A phenylalanine in a surface loop, next to a methionine, is the most distinctive residue of this site on the secretion system C-terminal sorting domain-containing protein from Microscilla. The binder is a 121-residue nanobody, numbered sequentially along its chain. All structures and binding outcomes here are computed, and none comes from an experiment.

Target sequence: MNTAPEIVKDVLNINAPVLQPVKVVLLNMFGQIVLNQQAQVKNGVAQIHLATLSYGTYQAQIHLGDNTLTQLIEKR

Starting nanobody: QVQLQESGGGLEQPGGSLRLSCATSGVAVSDLITGWYRQAPGKQRELVATFFITGNTAYADFVEGRFTISRDNAKNTVYLQMNGLRPEDTAVYYCHAVLFDSRTWTVTHYWGQGTQVTVSS

Here is the predicted structure of the unmutated complex.
Amino acid sequence: MNTAPEIVKDVLNINAPVLQPVKVVLLNMFGQIVLNQQAQVKNGVAQIHLATLSYGTYQAQIHLGDNTLTQLIEKR
Amino acid sequence: QVQLQESGGGLEQPGGSLRLSCATSGVAVSDLITGWYRQAPGKQRELVATFFITGNTAYADFVEGRFTISRDNAKNTVYLQMNGLRPEDTAVYYCHAVLFDSRTWTVTHYWGQGTQVTVSS
Repeated sequence: MNTAPEIVKDVLNINAPVLQPVKVVLLNMFGQIVLNQQAQVKNGVAQIHLATLSYGTYQAQIHLGDNTLTQLIEKR
Repeated sequence: QVQLQESGGGLEQPGGSLRLSCATSGVAVSDLITGWYRQAPGKQRELVATFFITGNTAYADFVEGRFTISRDNAKNTVYLQMNGLRPEDTAVYYCHAVLFDSRTWTVTHYWGQGTQVTVSS
């Protein structure tokens, strides 16, 4: 269970011990999808660029292999 | 079939308190982003509070620390504790929920019927 927000400025780094691309959706506090992207995994890490996203709290749903994880993001 | 049933609205005096409840069925409330919105006559519906799946919360600026959203997973219910009520808090309050379906990669929004909160001047 991940209850602490990850503080992100420009790039969300996802540790991904998988070979498949990582899928990410971000939901804002209204429950709207504001980002829906895939990222390739390089050296066990996938990067999602958030530089143009407004400051605030977002809920990330992250697809890694056969699992989906939920992570709170604080964009600053 | 997610269903939301609100209760706890009513008439109150300025400075008073109310607790709104949103009973949730069809899904575990721990799997939802939940929240409260309100709509006063002649105004747009506006966000009051959000409770993220992770347990973190967010509030509109006008709340000014007076309201608290909470989630009780055992009762499958979300609450809005409203303290320090003011006449401008008069509105219909709506429970809101968002379900993310990881199999279809989609979201669905659900709304309750609304409960009236009236704060006398």

Initially, the nanobody's framework residues Tyr37 and Leu47 cover that phenylalanine, target Phe30. CDR2 lies against the target's Met29, Gln59 and Leu72, while CDR3 reaches across its strands to Val25 and His63. Each variant is compared with the baseline, the best design so far.

## Variant 1: W105F

Swapping in W105F is predicted to leave the nanobody about as good a binder. In CDR3, Trp105 lies against target Lys23, Val24, Val25 and His63 and hydrogen-bonds to Asn36. Phenylalanine gives up Val24 and the hydrogen bond but keeps the rest, which apparently suffices here. The baseline stays.

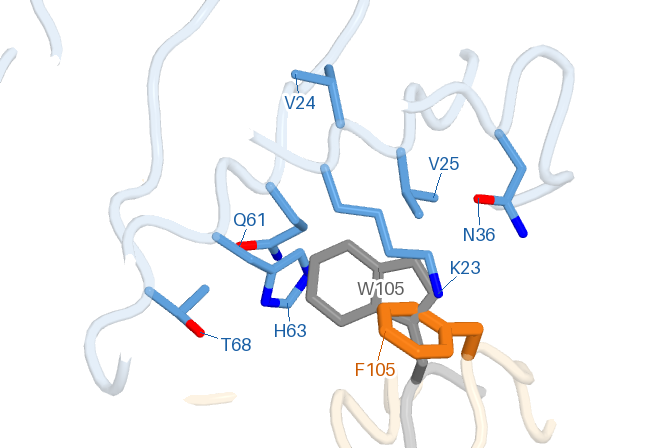
W105F near target Lys23, Val25, Asn36 and His63, with the old side chain gray, the new one orange and target residues blue. Here and below, any dashes link polar atoms that lie close in one sampled model; the discussion ignores those that don't recur across predictions.

## Variant 2: H96Y+S102Q

In this binder, H96Y+S102Q sharply reduces predicted binding. In CDR3, His96 only grazes target Phe30, and Ser102 rests on target Thr68. Both replacements are larger and could crowd the interface, but the variant yields no reliable pose, and neither change can be blamed alone.

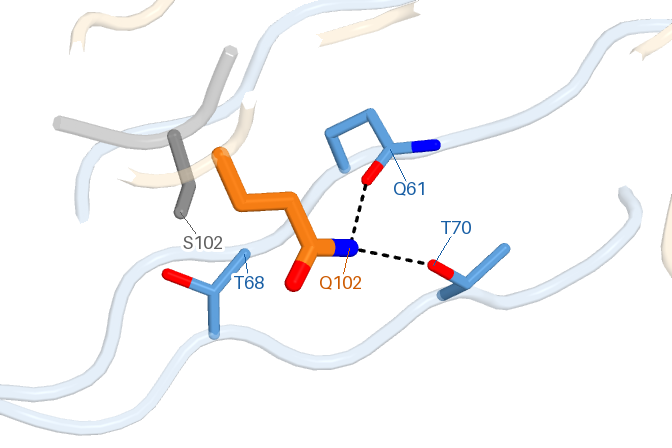
S102Q beside target Gln61, Thr68 and Thr70.

## Variant 3: I53W

The predicted effect of I53W is much weaker binding. Ile53 of CDR2 sits against target Gln59 and Thr70, and its backbone hydrogen-bonds to Gln59. With tryptophan, no convincing complex emerges. The bulky ring probably cannot fit where the backbone approaches so closely.

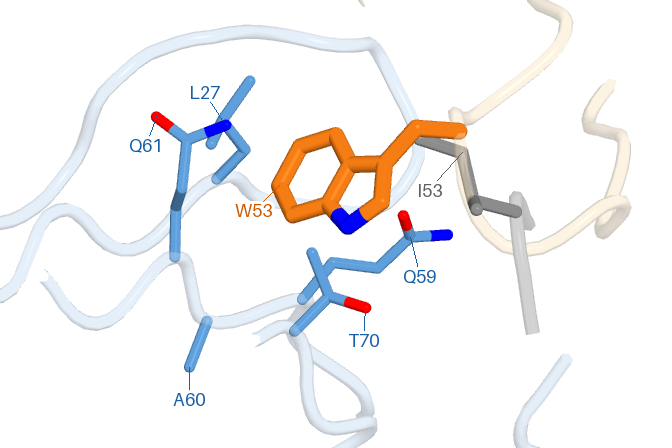
I53W with target Leu27, Gln59, Gln61 and Thr70.

## Variant 4: V107M

With V107M, modelled binding drops steeply. Val107 of CDR3 nestles against target Leu27 and Ile33. Methionine is also hydrophobic, yet leaves the placement of the nanobody uncertain, suggesting that its longer chain lacks room.

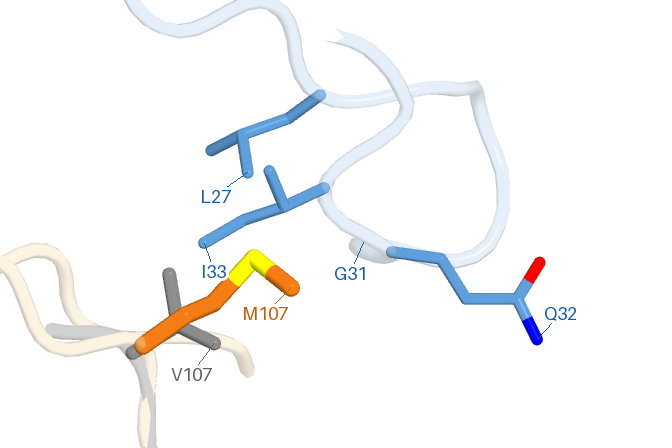
V107M laid onto the earlier design's pose, near target Leu27, Gly31 and Ile33.

## Variant 5: V107T

The V107T variant is expected to gain affinity. Threonine keeps valine's branched shape but replaces a methyl with a hydroxyl, retaining target Ile33 and releasing Leu27. Nearby, the binder's Trp105 trades target Val24 and its Asn36 hydrogen bond for packing on Gln61 and Ile62. The benefit may come from this resettling of CDR3. V107T enters the baseline.

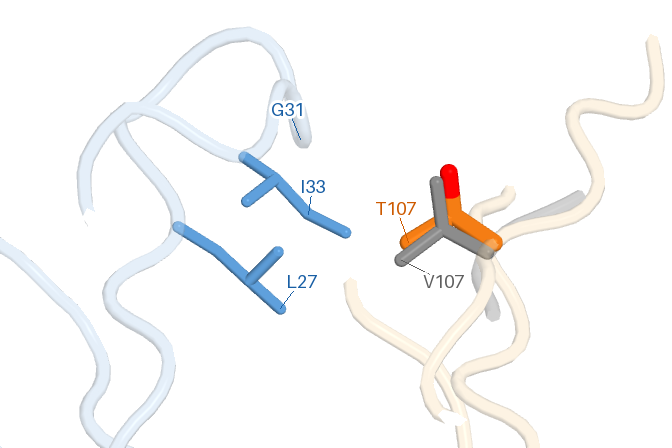
V107T beside target Leu27, Gly31 and Ile33.

## Variant 6: W105F with Thr107

Swapping in W105F is now predicted to leave a much weaker binder. Phenylalanine still reaches target Lys23, Val25 and His63, but misses Gln61 and Ile62, and the binder's Tyr37 loses target Phe30. The larger ring seems to matter more once it has these newer partners, so a change tolerated in one background can be costly in another. Trp105 stays.

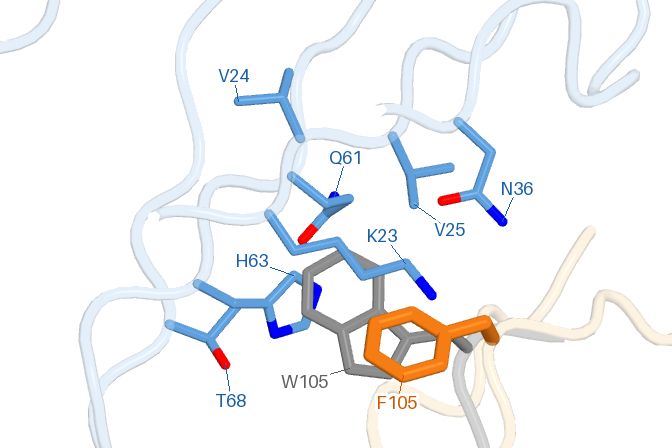
W105F among target Lys23, Val25, Gln61 and His63.

## Variant 7: T107L+H109R

T107L+H109R greatly reduces computed binding. Thr107 contacts target Ile33, while His109, also in CDR3, lies against target Gly31 and hydrogen-bonds to its backbone. The variant has no dependable pose. Leucine may be too long, as methionine seemed to be, or arginine may disrupt the hydrogen bond; the pair cannot separate these explanations.

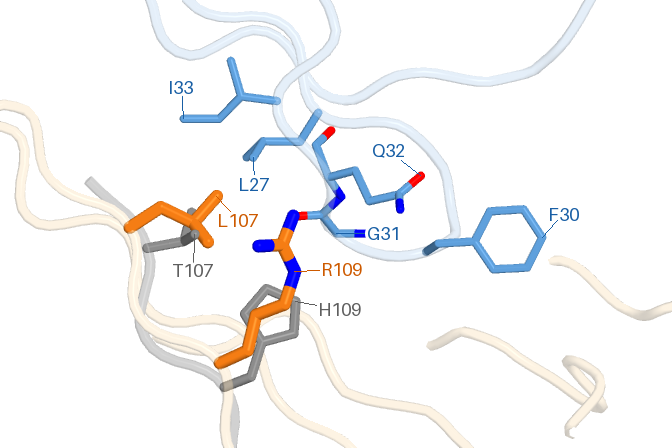
T107L+H109R near target Phe30, Gly31 and Ile33.

## Variant 8: S102T

The expected effect of S102T is that binding gets neither stronger nor weaker. Serine and threonine both rest on target Thr68, so the added methyl appears to fit without finding a new partner. The baseline keeps serine.

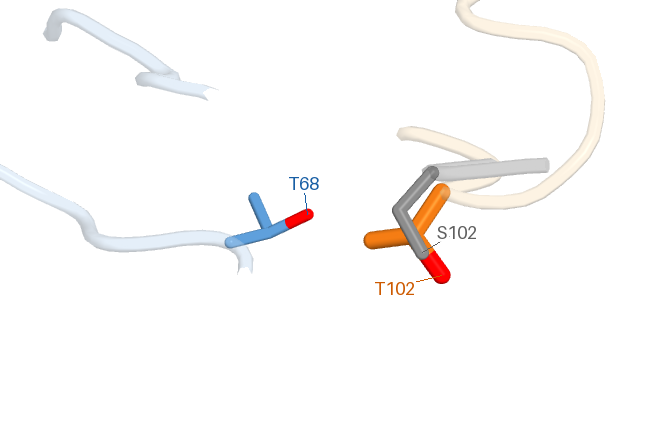
S102T next to target Thr68.

## Variant 9: T57S+H96L

With T57S+H96L, modelled binding falls. The binder's position 57, in CDR2, has no consistent target contact with either residue, and position 96 only brushes target Phe30 before and after. The binder's Thr54 loses target Leu72, but the contacts offer no clear explanation. Neither change is kept.

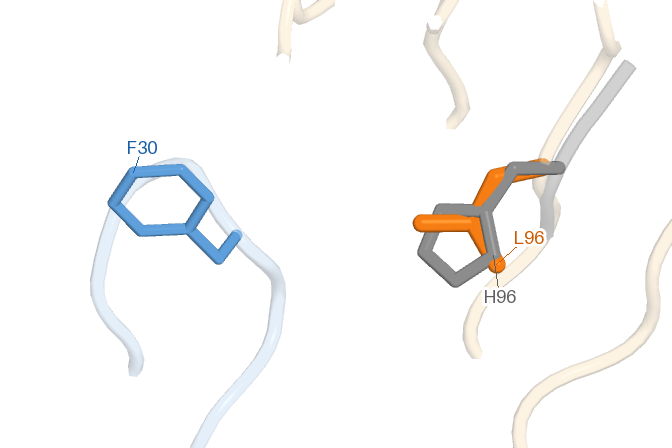
H96L beside target Phe30.

## Variant 10: G55L

The G55L variant is predicted to lose much of its affinity. Gly55 in CDR2 makes a backbone hydrogen bond to target Asn2, which leucine replaces with simple packing. Glycine permits backbone angles that strain other residues, and the loop may need that freedom to form the bond.

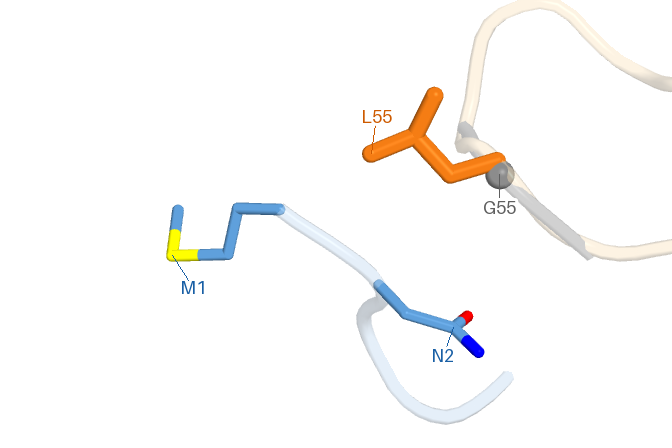
G55L near target Met1 and Asn2.

## Variant 11: G55L+V98T

Introducing G55L+V98T is expected to leave a far weaker binder. Gly55 bonds to target Asn2 in the baseline, and Val98 of CDR3 lies against target Gly31; the variant cannot be placed with confidence. Since G55L is damaging alone, this says little about threonine at 98.

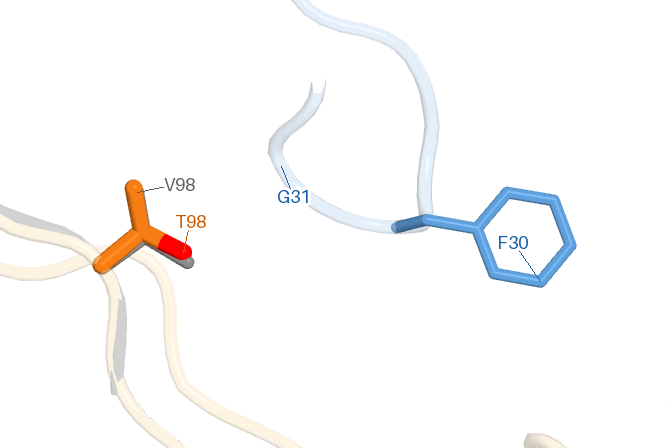
V98T laid onto the earlier design's pose, by target Phe30 and Gly31.

## Variant 12: I53T+A58K

In this binder, I53T+A58K boosts predicted binding. Thr53 gives up target Thr70 but keeps its packing and backbone hydrogen bond with Gln59, and adds a side-chain hydrogen bond to it. A small hydroxyl-bearing residue plausibly suits that polar amide. Also in CDR2, Ala58 touched target Met29, whereas Lys58 lies against target Thr57. The binder's Thr54 again loses target Leu72, so that contact appears dispensable. Both changes join the baseline, with their separate contributions unknown.

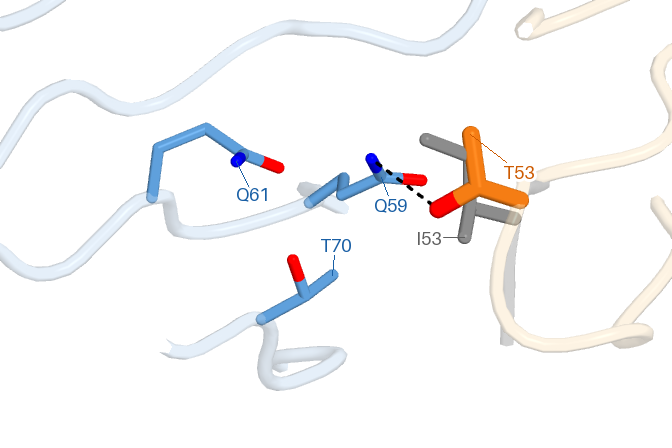
I53T with target Gln59, Gln61 and Thr70.

## Variant 13: I33L

The computed effect of I33L is little change in binding. The binder's Ile33, in CDR1, touches target Leu27 and Gln59; leucine keeps Leu27 and reaches Gly31 instead. In CDR2, Thr54 gains target Thr70 while Thr53 loses its packing on Gln59. These exchanges seem to balance, and isoleucine stays.

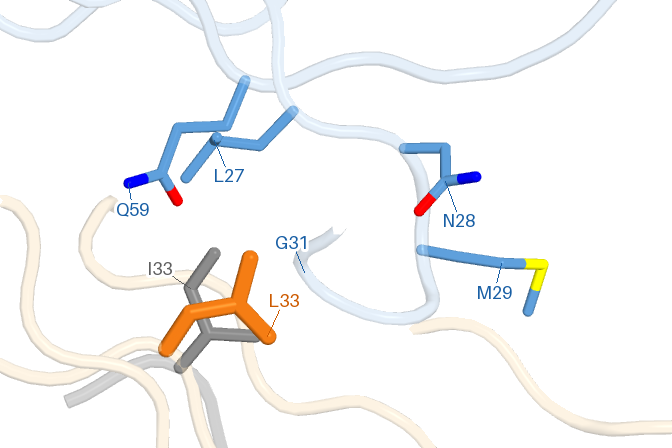
I33L among target Leu27, Gly31 and Gln59.

## Variant 14: F100L+S102N

With F100L+S102N, modelled binding drops sharply. Phe100 of CDR3 spans target Val25 and Gln61, but leucine reaches only Gln61. Position 102 moves from target Thr68 to His63, and the binder's Trp105 loses Gln61. Reduced aromatic coverage of the strands is a plausible cause, although the asparagine may also contribute.

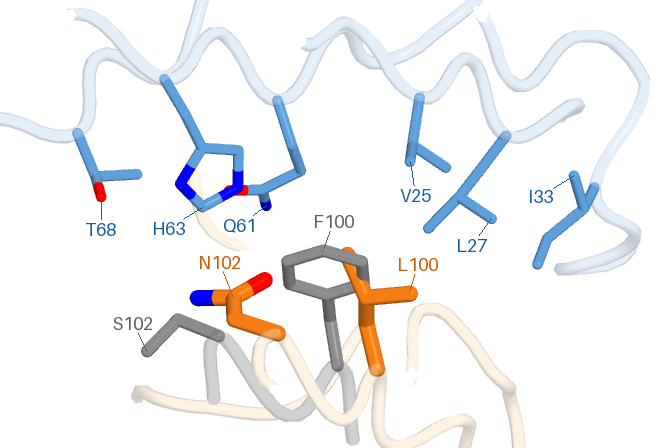
F100L+S102N near target Val25, Gln61, His63 and Thr68.

## Variant 15: T106S

The T106S variant is expected to keep roughly the baseline's affinity. Either residue at this CDR3 position only skims target Ile33, so the missing methyl probably does little at the interface. Thr106 is retained.

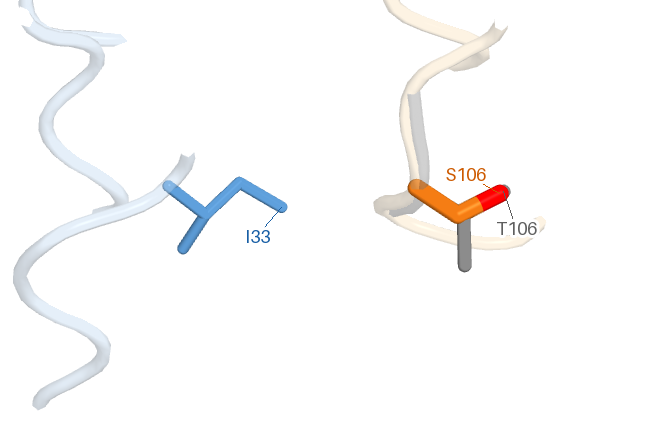
T106S beside target Ile33.

## Variant 16: T107S

Swapping in T107S is predicted to leave a much weaker binder. Serine keeps the hydroxyl but lacks threonine's methyl, and no longer holds steady contact with target Ile33. The pose shifts, and the binder's Lys58 loses target Thr57. With valine workable and methionine poor, this suggests that position 107 needs a small, branched side chain.

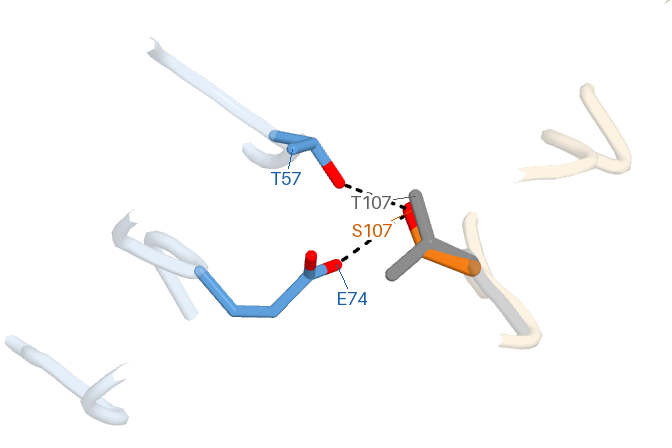
T107S with the old binder laid onto the new pose, showing target Thr57 and Glu74.

## The final design

The best design is variant 12, carrying I53T+A58K+V107T. It has a confidently modelled interface and is predicted to bind far better than the starting nanobody.

Final sequence: QVQLQESGGGLEQPGGSLRLSCATSGVAVSDLITGWYRQAPGKQRELVATFFTTGNTKYADFVEGRFTISRDNAKNTVYLQMNGLRPEDTAVYYCHAVLFDSRTWTTTHYWGQGTQVTVSS

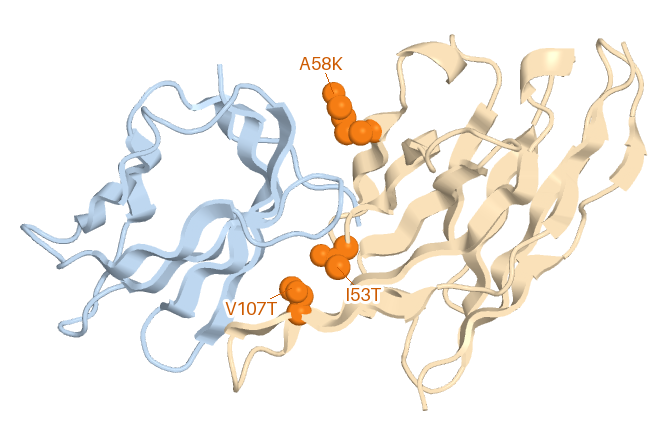
The final complex, with the target pale blue, the binder pale orange and side chains that differ from the start as orange spheres.

## What this target wants

The predictions favor hydrophobic cover for the target's Met29 and Phe30, supplied by the binder's Tyr37, Leu47 and Phe52. Binder Thr50 and His109 hydrogen-bond to the same loop's backbone at Met29 and Gly31. Of these binder positions, only 109 is varied, and never alone.

Across the target strands bearing Val25, Gln61 and His63, the models favor large aromatics in CDR3: tryptophan at 105 and, less certainly, phenylalanine at 100. Binder position 107 does best with threonine against target Ile33. In CDR2, the preferred arrangement is glycine at 55, with Thr53 bonding to target Gln59 and Lys58 beside target Thr57. Conservative changes at binder positions 33, 102 and 106 are tolerated without predicted gain.

The predictions argue against bulk at binder positions 53 and 55, a longer or smaller residue at 107, and a smaller ring at 105 once Thr107 is present. They also disfavor the paired changes involving His96, despite its marginal contact with the target.